Reworking a minibinder against a Bacillales hydrolase

The target was the putative metal-dependent hydrolase C176_11464 from Bacillales, or possibly one domain of it.

Target sequence: MMNERFPIGEFVCTEHISTEEIKSWENEIRTLPIRLKDVVNHLTDEALENTYREGSWTIRQIVHHIADSHMNAYIRFKLALTEETPTIKPYSEDKWAELPDSKLPIATSLKIIESLHERWIYLIENLTDEQLKRTFIHPDSGAVSLEKNIGIYAWHGNHHLAHIKNALK

Starting design, a 70-residue minibinder: QRPFPDPDDERYAYISNYARSVLRQARRAEDDGERRRIAEKLRRLARQILRNGDYELASEIRRAIEELLR

A model of the two together, with the target as the first chain:
């Protein structure tokens, strides 16, 4: 049985990441803005306050969090491409979700996600295999390659989309 | 304070993926020094995994440590 926290399981990848896996993950990142909009764009303000379990984020918070999370991820990509194994600063996801801008209409973050993913996918599609092997240092896990990071955020988008769908049941 | 706060799921994805990478290294480790270094790394990761409530992965890590130190 699946944990309410991880409705699609955790991110898992093999030691060797195939070209086919990377292309699949790219497609998941490319299509997330449309897939997210299809689920949330018609929701009432009342529905946006639904949670997927007691004490979890609301749908509104999750949409804004996806924007926050993927902005950080996009920046980390550029840092890894332009610096030698830079250390990134993780952020407090929970505390950011409590800031006042998380109460805004979701259209604001849907616009961010759409434009951000357009630039992000364009960037990824123009990287060489060698550039995809570049890394940044995450303080909790050490070196993370850009190709693995593509997989993490393909999963992350699907993970939170599943939370949103569960909050609507 | 919420009664059941959400942990940092994105941050945990980095941690759990790294732990699984280290578990793969543990299965290949043959040298006693390497095995001890991996076991110590797994001990540190197990604490983070437990704080996130991932008891299945924590149990897998504990078993791997026992194998490494056998």
């Amino acid at each position: 049985m699946m944990n309410e926290r991880f409705p699609i399981g955790e991110f898992v990848c093999t030691e060797h990441i195939s070209t086919e896996e990377i292309k699949s993950w790219e497609n998941e990142i490319r299509t997330l803005p449309i897939r997210l909009k299809d689920v949330v764009n018609h929701l009432t303000d009342e529905a946006l306050e639904n949670t997927y379990r007691e004490g979890s984020w609301t749908i509104r918070q999750i949409v804004h969090h996806i924007a926050d999370s993927h902005m950080n991820a996009y920046i980390r990509f550029k840092l890894a491409l332009t610096e030698e194994t830079p250390t990134i600063k993780p952020y407090s996801e929970d505390k950011w979700a409590e800031l006042p801008d998380s109460k805004l209409p979701i259209a604001t973050s849907l616009k961010i996600i759409e434009s951000l993913h357009e630039r992000w996918i364009y960037l990824i599609e123009n990287l060489t295999d060698e550039q995809l092997k570049r890394t940044f240092i995450h303080p909790d896990s050490g070196a993370v390659s850009l190709e693995k990071n593509i997989g993490i955020y393909a999963w992350h988008g699907n993970h939170h989309l599943a939370h949103i769908k569960n909050a609507l049941k | 304070q919420r009664p059941f706060p959400d942990p940092d799921d994105e941050r945990y994805a980095y941690i759990s993926n790294y732990a699984r990478s280290v578990l793969r290294q543990a299965r290949r480790a043959e040298d006693d020094g390497e095995r001890r270094r991996i076991a110590e790394k797994l001990r540190r990761l197990a604490r983070q995994i437990l704080r996130n409530g991932d008891y299945e992965l924590a149990s897998e890590i504990r078993r791997a440590i026992e194998e490494l130190l056998r």

The binder met the target mainly through its opening loop and first helix. The loop ran past the target's Tyr52, Arg53 and Glu93. On the helix, the binder's Asp9 paired with the target's Arg5, while its Glu10 and Tyr14 reached toward Arg76 and Tyr153. All structures and outcomes here came from computer prediction, and none was measured in a lab.

Round 1. D6E/E10D/Y14R/S16F came out far behind the starting design in the prediction. The variant could not be placed reliably, so only the old contacts offer clues. The shorter Asp10 may not have reached the target's Ser69, Tyr91 and Tyr153, and Arg14 put a charge where a ring had rested against Phe136, Val144 and Ile152.

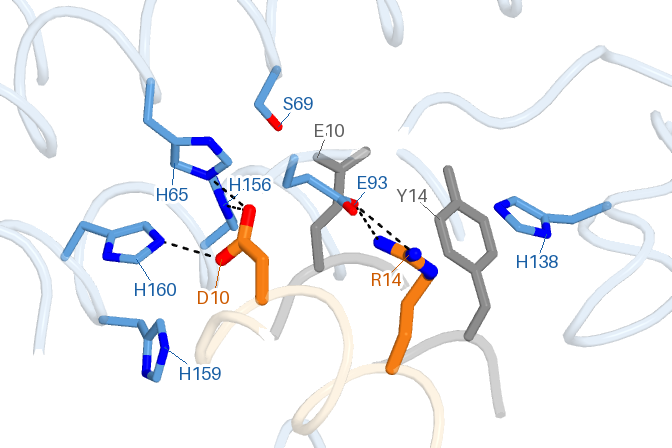
E10D and Y14R near the target's Ser69, Glu93 and His138, with old side chains gray, new ones orange and target residues blue. These views use one predicted model apiece and draw its polar contacts as dashes; only those that persist from model to model count as bonds in the text.

Round 2. P7D/D8Q/E10F/Y12W greatly reduced predicted binding. No dependable pose emerged. On the first helix, phenylalanine could not replace Glu10's side-chain hydrogen bonds or its salt bridge to the target's Arg76, and may have been too bulky.

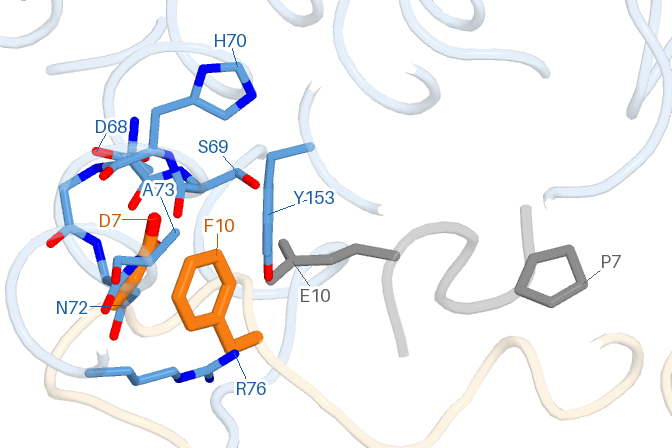
E10F and P7D, overlaid on the earlier pose, with the target's Ser69, Arg76 and Tyr153.

Round 3. R2P/D8A/Y18L/Q48T was expected to hurt badly. The binder's position became uncertain. Pro2 gave up the opening loop's salt bridge to the target's Asp94, and Leu18 removed a ring that had touched Ser141, but these modest contacts do not clearly explain so large a drop.

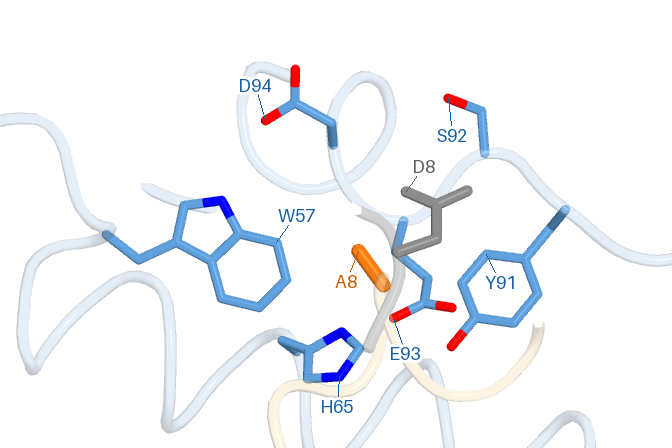
D8A, overlaid on the earlier pose, near the target's Trp57, Glu93 and Asp94.

Round 4. With D6R/Y14R/S16H/N17Y, predicted binding fell sharply. There was no trustworthy pose to inspect. Asp6 had paired with the target's Arg53 and Tyr14 had hydrogen-bonded to Arg76, so both new arginines risked facing a like charge.

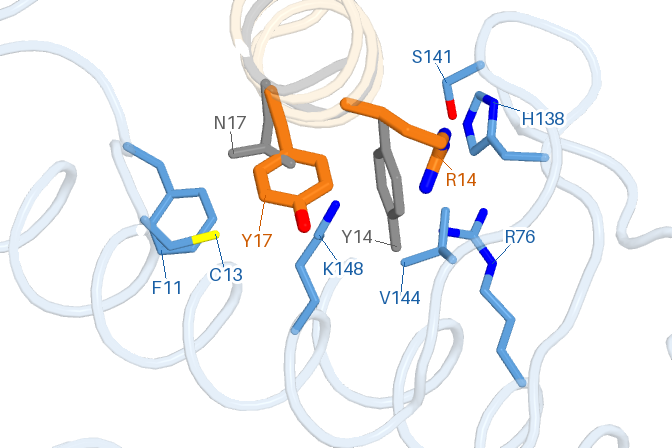
Y14R and N17Y, overlaid on the earlier pose, with the target's Phe11, Arg76 and Lys148.

Round 5. D6P/P7G/D8N/N17S came out ahead in the prediction and became the best design so far. In the loop, Pro6 traded aspartate's bonds to the target's Tyr52 and Arg53 for a fit against Gly55, Ser56 and Trp57. Asn8 removed a negative charge beside the target's Glu93, and Ser17 on the helix stayed against Phe11. Less repulsion and a better-fitting loop are plausible reasons, though no substitution was tested alone.

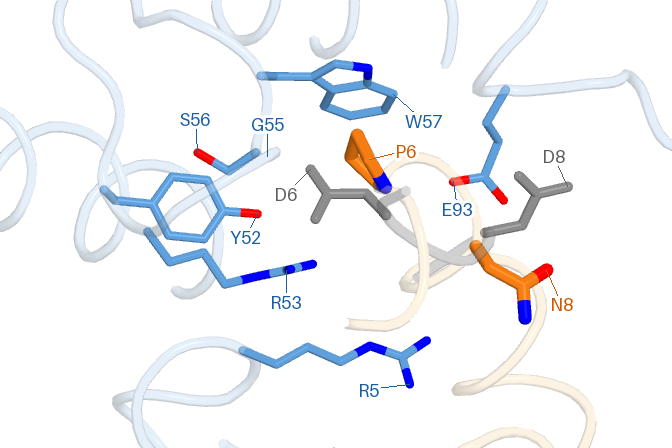
D6P and D8N beside the target's Arg53, Ser56, Trp57 and Glu93.

Round 6. P6D/N8D/Y18R/N52F left predicted binding far below that of the round 5 design. Asp6 recovered its bonds to the target's Tyr52 and Arg53, evidently without making up for other changes. On the second helix, Phe52 lost asparagine's hydrogen bonds to the target's Arg5, and the binder's Glu10 lost its salt bridge to Arg76.

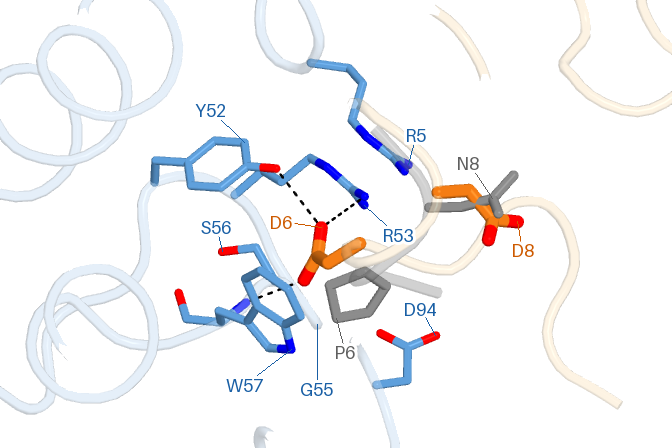
P6D and N8D with the target's Arg5, Tyr52, Arg53 and Trp57.

Round 7. P6F/N8D/E10R/S17Y was expected to hurt a great deal. The modelled placement was unreliable. Arg10 reversed the charge that had paired with the target's Arg76, while large rings replaced the compact residues beside Trp57 and Phe11, possibly crowding both spots.

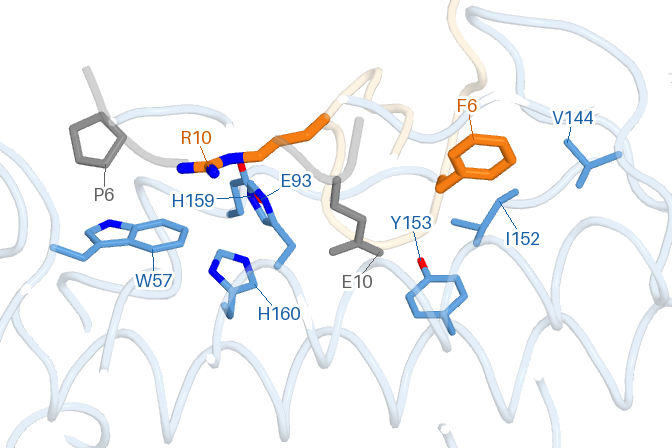
E10R and P6F with the target's Trp57, Glu93 and Tyr153.

Round 8. F4M/E10K/S17K/Y18M finished far behind in the prediction. With the pose in doubt, charge is only a suspect: Lys10 could have repelled the target's Arg76, and Lys17 sat where the original asparagine had bonded to the target's Lys148.

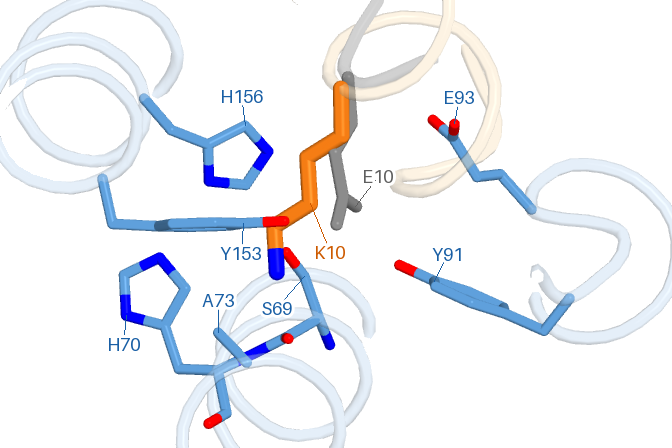
E10K, overlaid on the earlier pose, among the target's Ser69, Tyr91, Glu93 and Tyr153.

Round 9. N8R/D9W/Y14T/I15H cut predicted binding steeply. The variant found no convincing position. Trp9 removed the acid that had engaged the target's Arg5 and His159, and Thr14 was probably too short to fill tyrosine's place between Phe136 and Ile152.

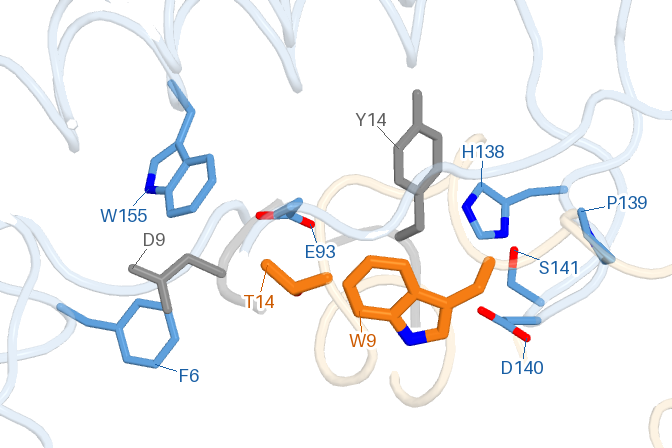
Y14T and D9W, overlaid on the earlier pose, with the target's Phe6, His138 and Trp155.

Round 10. P3F/F4W/P6F/E10H came out well behind in the prediction. Its pose could not be trusted either. The bulkier loop may have fitted poorly along the target's Arg53 to Trp57, and His10 lacked the negative charge that had complemented Arg76.

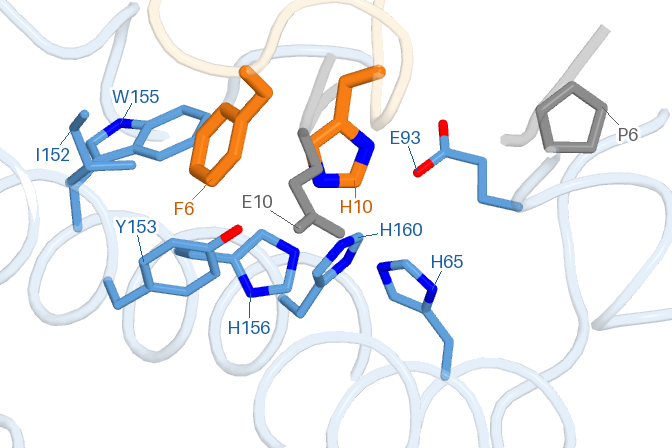
E10H and P6F with the target's His65, Glu93, Tyr153 and His156.

Round 11. F4Q/D9S/R11N/Y14S was expected to hurt severely. No clear binding mode remained. The first helix gave up Asp9's salt bridge to the target's Arg5, Arg11's to Asp140, and the whole Tyr14 ring, probably more than small polar residues could replace.

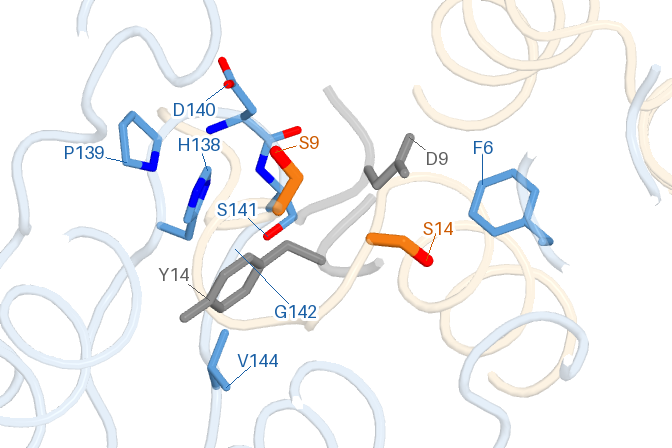
Y14S and D9S, overlaid on the earlier pose, near the target's Phe6, His138 and Val144.

Round 12. For N8D/I15V/S17R/D54P, predicted binding was greatly reduced. The binder adopted a different pose. Val15 now touched the target's Ile8 in place of Asp140, and Arg17 left Phe11 to pair with Glu28, close to the like-charged Arg35. The new salt bridge thus came at the expense of the earlier fit.

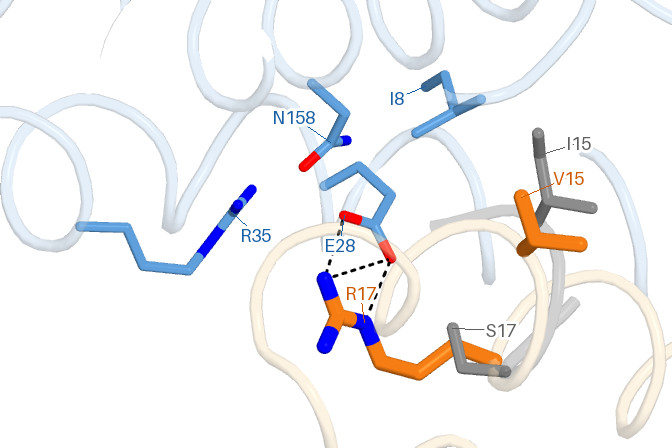
S17R and I15V, with the old binder overlaid on the new pose, near the target's Ile8, Glu28 and Arg35.

Round 13. P5S/E10L/Y14F came out behind in the prediction. Ser5 in the loop gained a hydrogen bond to the target's Asp94. Leu10 kept contact with Tyr153 and His156 but shed glutamate's polar bonds, and Phe14, lacking a hydroxyl, lost the hydrogen bonds to Arg76, Asn149 and Tyr153. Either loss could have mattered.

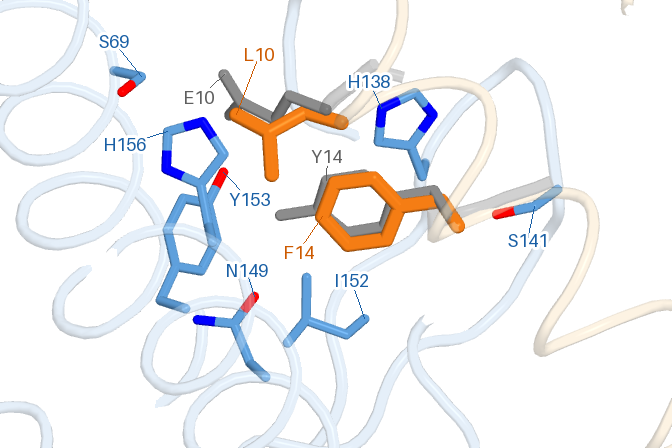
Y14F and E10L with the target's Ser69, Asn149, Tyr153 and His156.

Round 14. P3A/F4Y/D9Y reduced predicted binding by a wide margin. At the start of the first helix, Tyr9 spread across the target's His159, His160 and His163 and hydrogen-bonded to Tyr52, but the salt bridge to Arg5 was gone. That charge pair may have been worth more than the added surface.

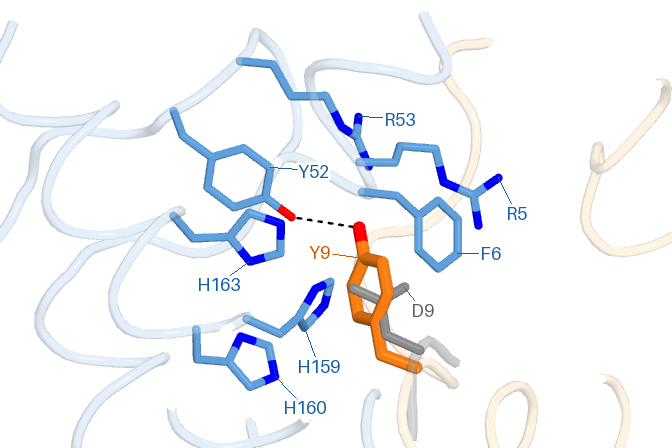
D9Y among the target's Arg5, Tyr52, His159, His160 and His163.

Round 15. E10L/I15V/N52L improved predicted binding and replaced the round 5 design as the best design so far. Leu10 lay against the target's Glu93, Tyr153 and His156, giving up polar bonds but also removing an acid beside Glu93. Val15 only grazed Asp140, and Leu52 kept a backbone hydrogen bond to Arg5. Unlike in round 13, Tyr14 retained its hydrogen bonds, which suggests that leucine was not the problem there.

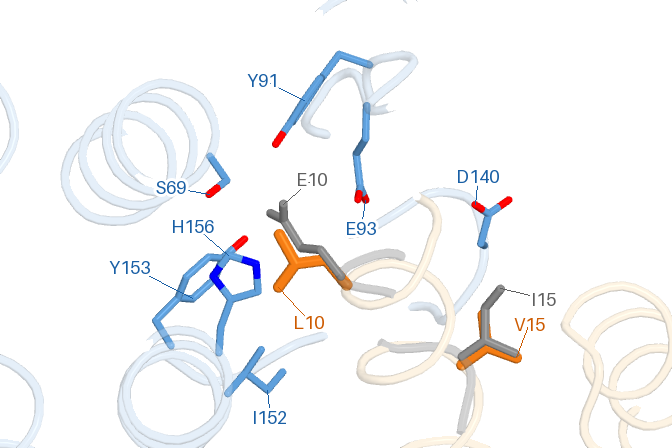
E10L and I15V with the target's Glu93, Asp140, Tyr153 and His156.

Round 16. P5S/Y14F/E30R was expected to hurt relative to the round 15 design. Ser5 again bonded to the target's Asp94, and Arg30, in a loop, made no lasting contact. Phe14 still nestled against His138, Val144 and Ile152 but lost the hydroxyl's bonds, a likely cost, although the opening loop's contacts also shifted.

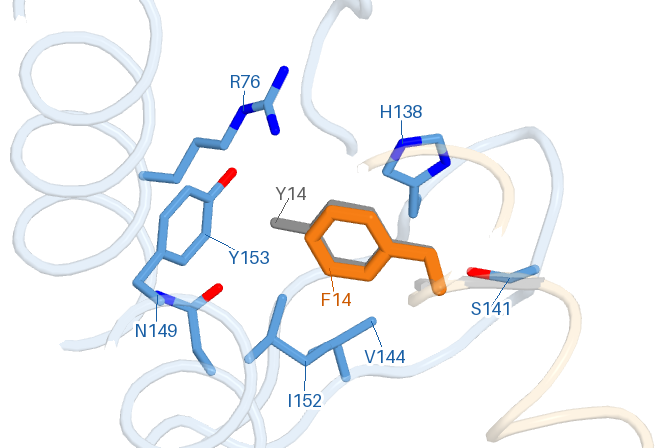
Y14F with the target's Arg76, His138, Asn149 and Tyr153.

Round 17. F4P/L10E/Y14F/Y18R fell behind in the prediction. Glu10 regained hydrogen bonds to the target's Ser69, Tyr91 and Tyr153, along with its unfavorable closeness to Glu93. Pro4 lost the loop's hold on Arg5 and Arg53, Phe14 lacked tyrosine's hydrogen bonds, and Arg18 simply stayed against Ser141.

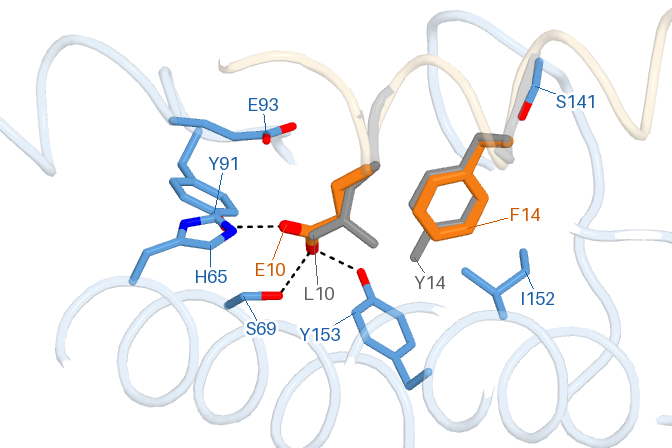
Y14F and L10E with the target's Ser69, Tyr91, Glu93 and Tyr153.

Round 18. With F4P/Y14F/Q48I, predicted binding was reduced. Pro4 preserved the contacts with the target's Arg5 and Arg53 this time. Phe14 once more lost its polar partners, and Ile48 on the second helix could not make glutamine's hydrogen bond to the backbone of Asp140. Both losses may have contributed.

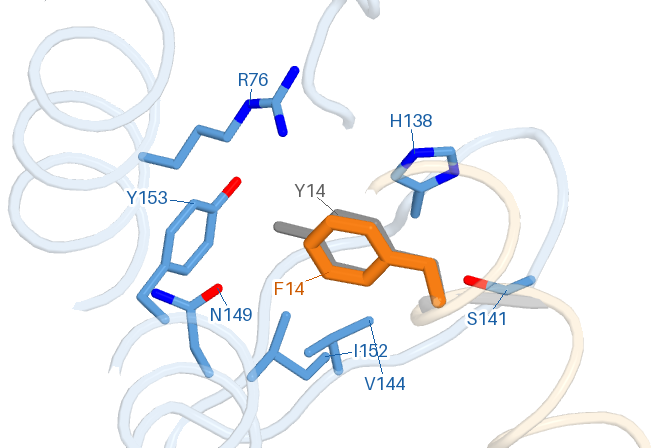
Y14F beside the target's Arg76, Val144, Asn149 and Ile152.

Round 19. F4P/Y18R/Q25R came out behind in the prediction. Pro4 kept its contacts, Arg18 hydrogen-bonded to the backbone of the target's Ser141, and Arg25, further along the helix, had no regular partner. The binder's Pro3 slipped off the target's Glu54, as in the previous three rounds, but the contacts give no clear explanation.

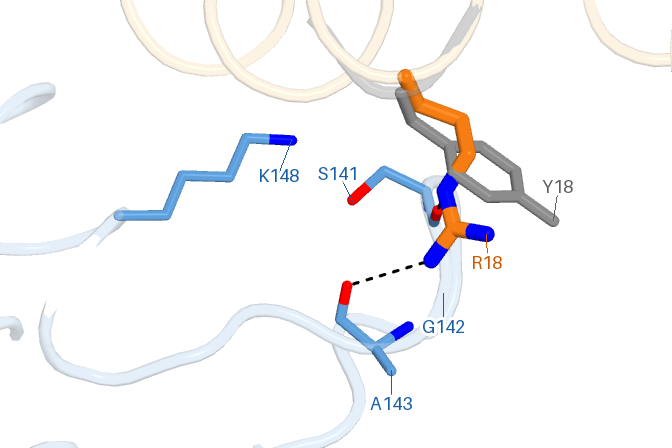
Y18R near the target's Ser141, Gly142 and Lys148.

The best design overall came from round 15 and carried D6P/P7G/D8N/E10L/I15V/N17S/N52L. Its predicted binding was far better than the starting design's, and its interface was modelled with confidence.

Final sequence: QRPFPPGNDLRYAYVSSYARSVLRQARRAEDDGERRRIAEKLRRLARQILRLGDYELASEIRRAIEELLR

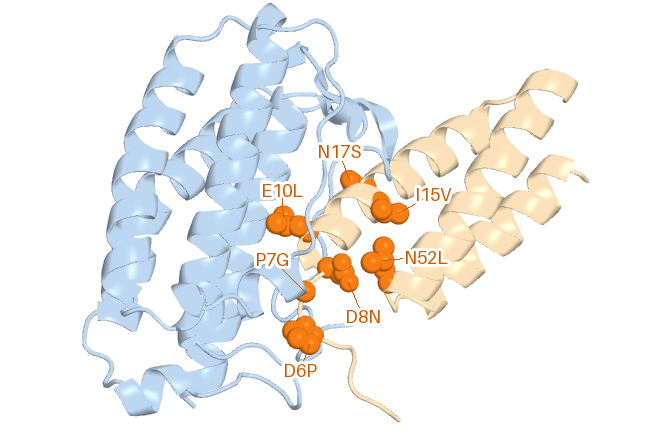
The final complex, with the target pale blue, the binder pale orange and side chains that differ from the start as orange spheres.

Because substitutions always came in groups, the lessons for single positions are inferences. The predictions favored a first helix anchored by tyrosine at binder position 14, with its ring against the target's Phe136, His138, Val144 and Ile152 and its hydroxyl bonded to Arg76, Asn149 and Tyr153. Every variant that replaced it fell behind, even with phenylalanine. They also favored aspartate at 9, facing the target's Arg5 and His159, and arginine at 11, facing Asp140. Position 10, beside Tyr153 and His156, accepted glutamate, but the best design had the neutral, medium-sized leucine. Aspartate, aromatic and basic residues there appeared only in variants predicted to be far worse.

Around that core, the predictions favored a compact proline at binder position 6 against the target's Ser56 and Trp57, a neutral asparagine at 8 near Glu93, and a small serine at 17 by Phe11 and Lys148. They also favored keeping the binder's Phe4, Tyr18 and Gln48. They argued against crowding acids around the target's Glu93, placing bulky residues at 6 or 17, and giving up the charge pair at 9 for a larger ring.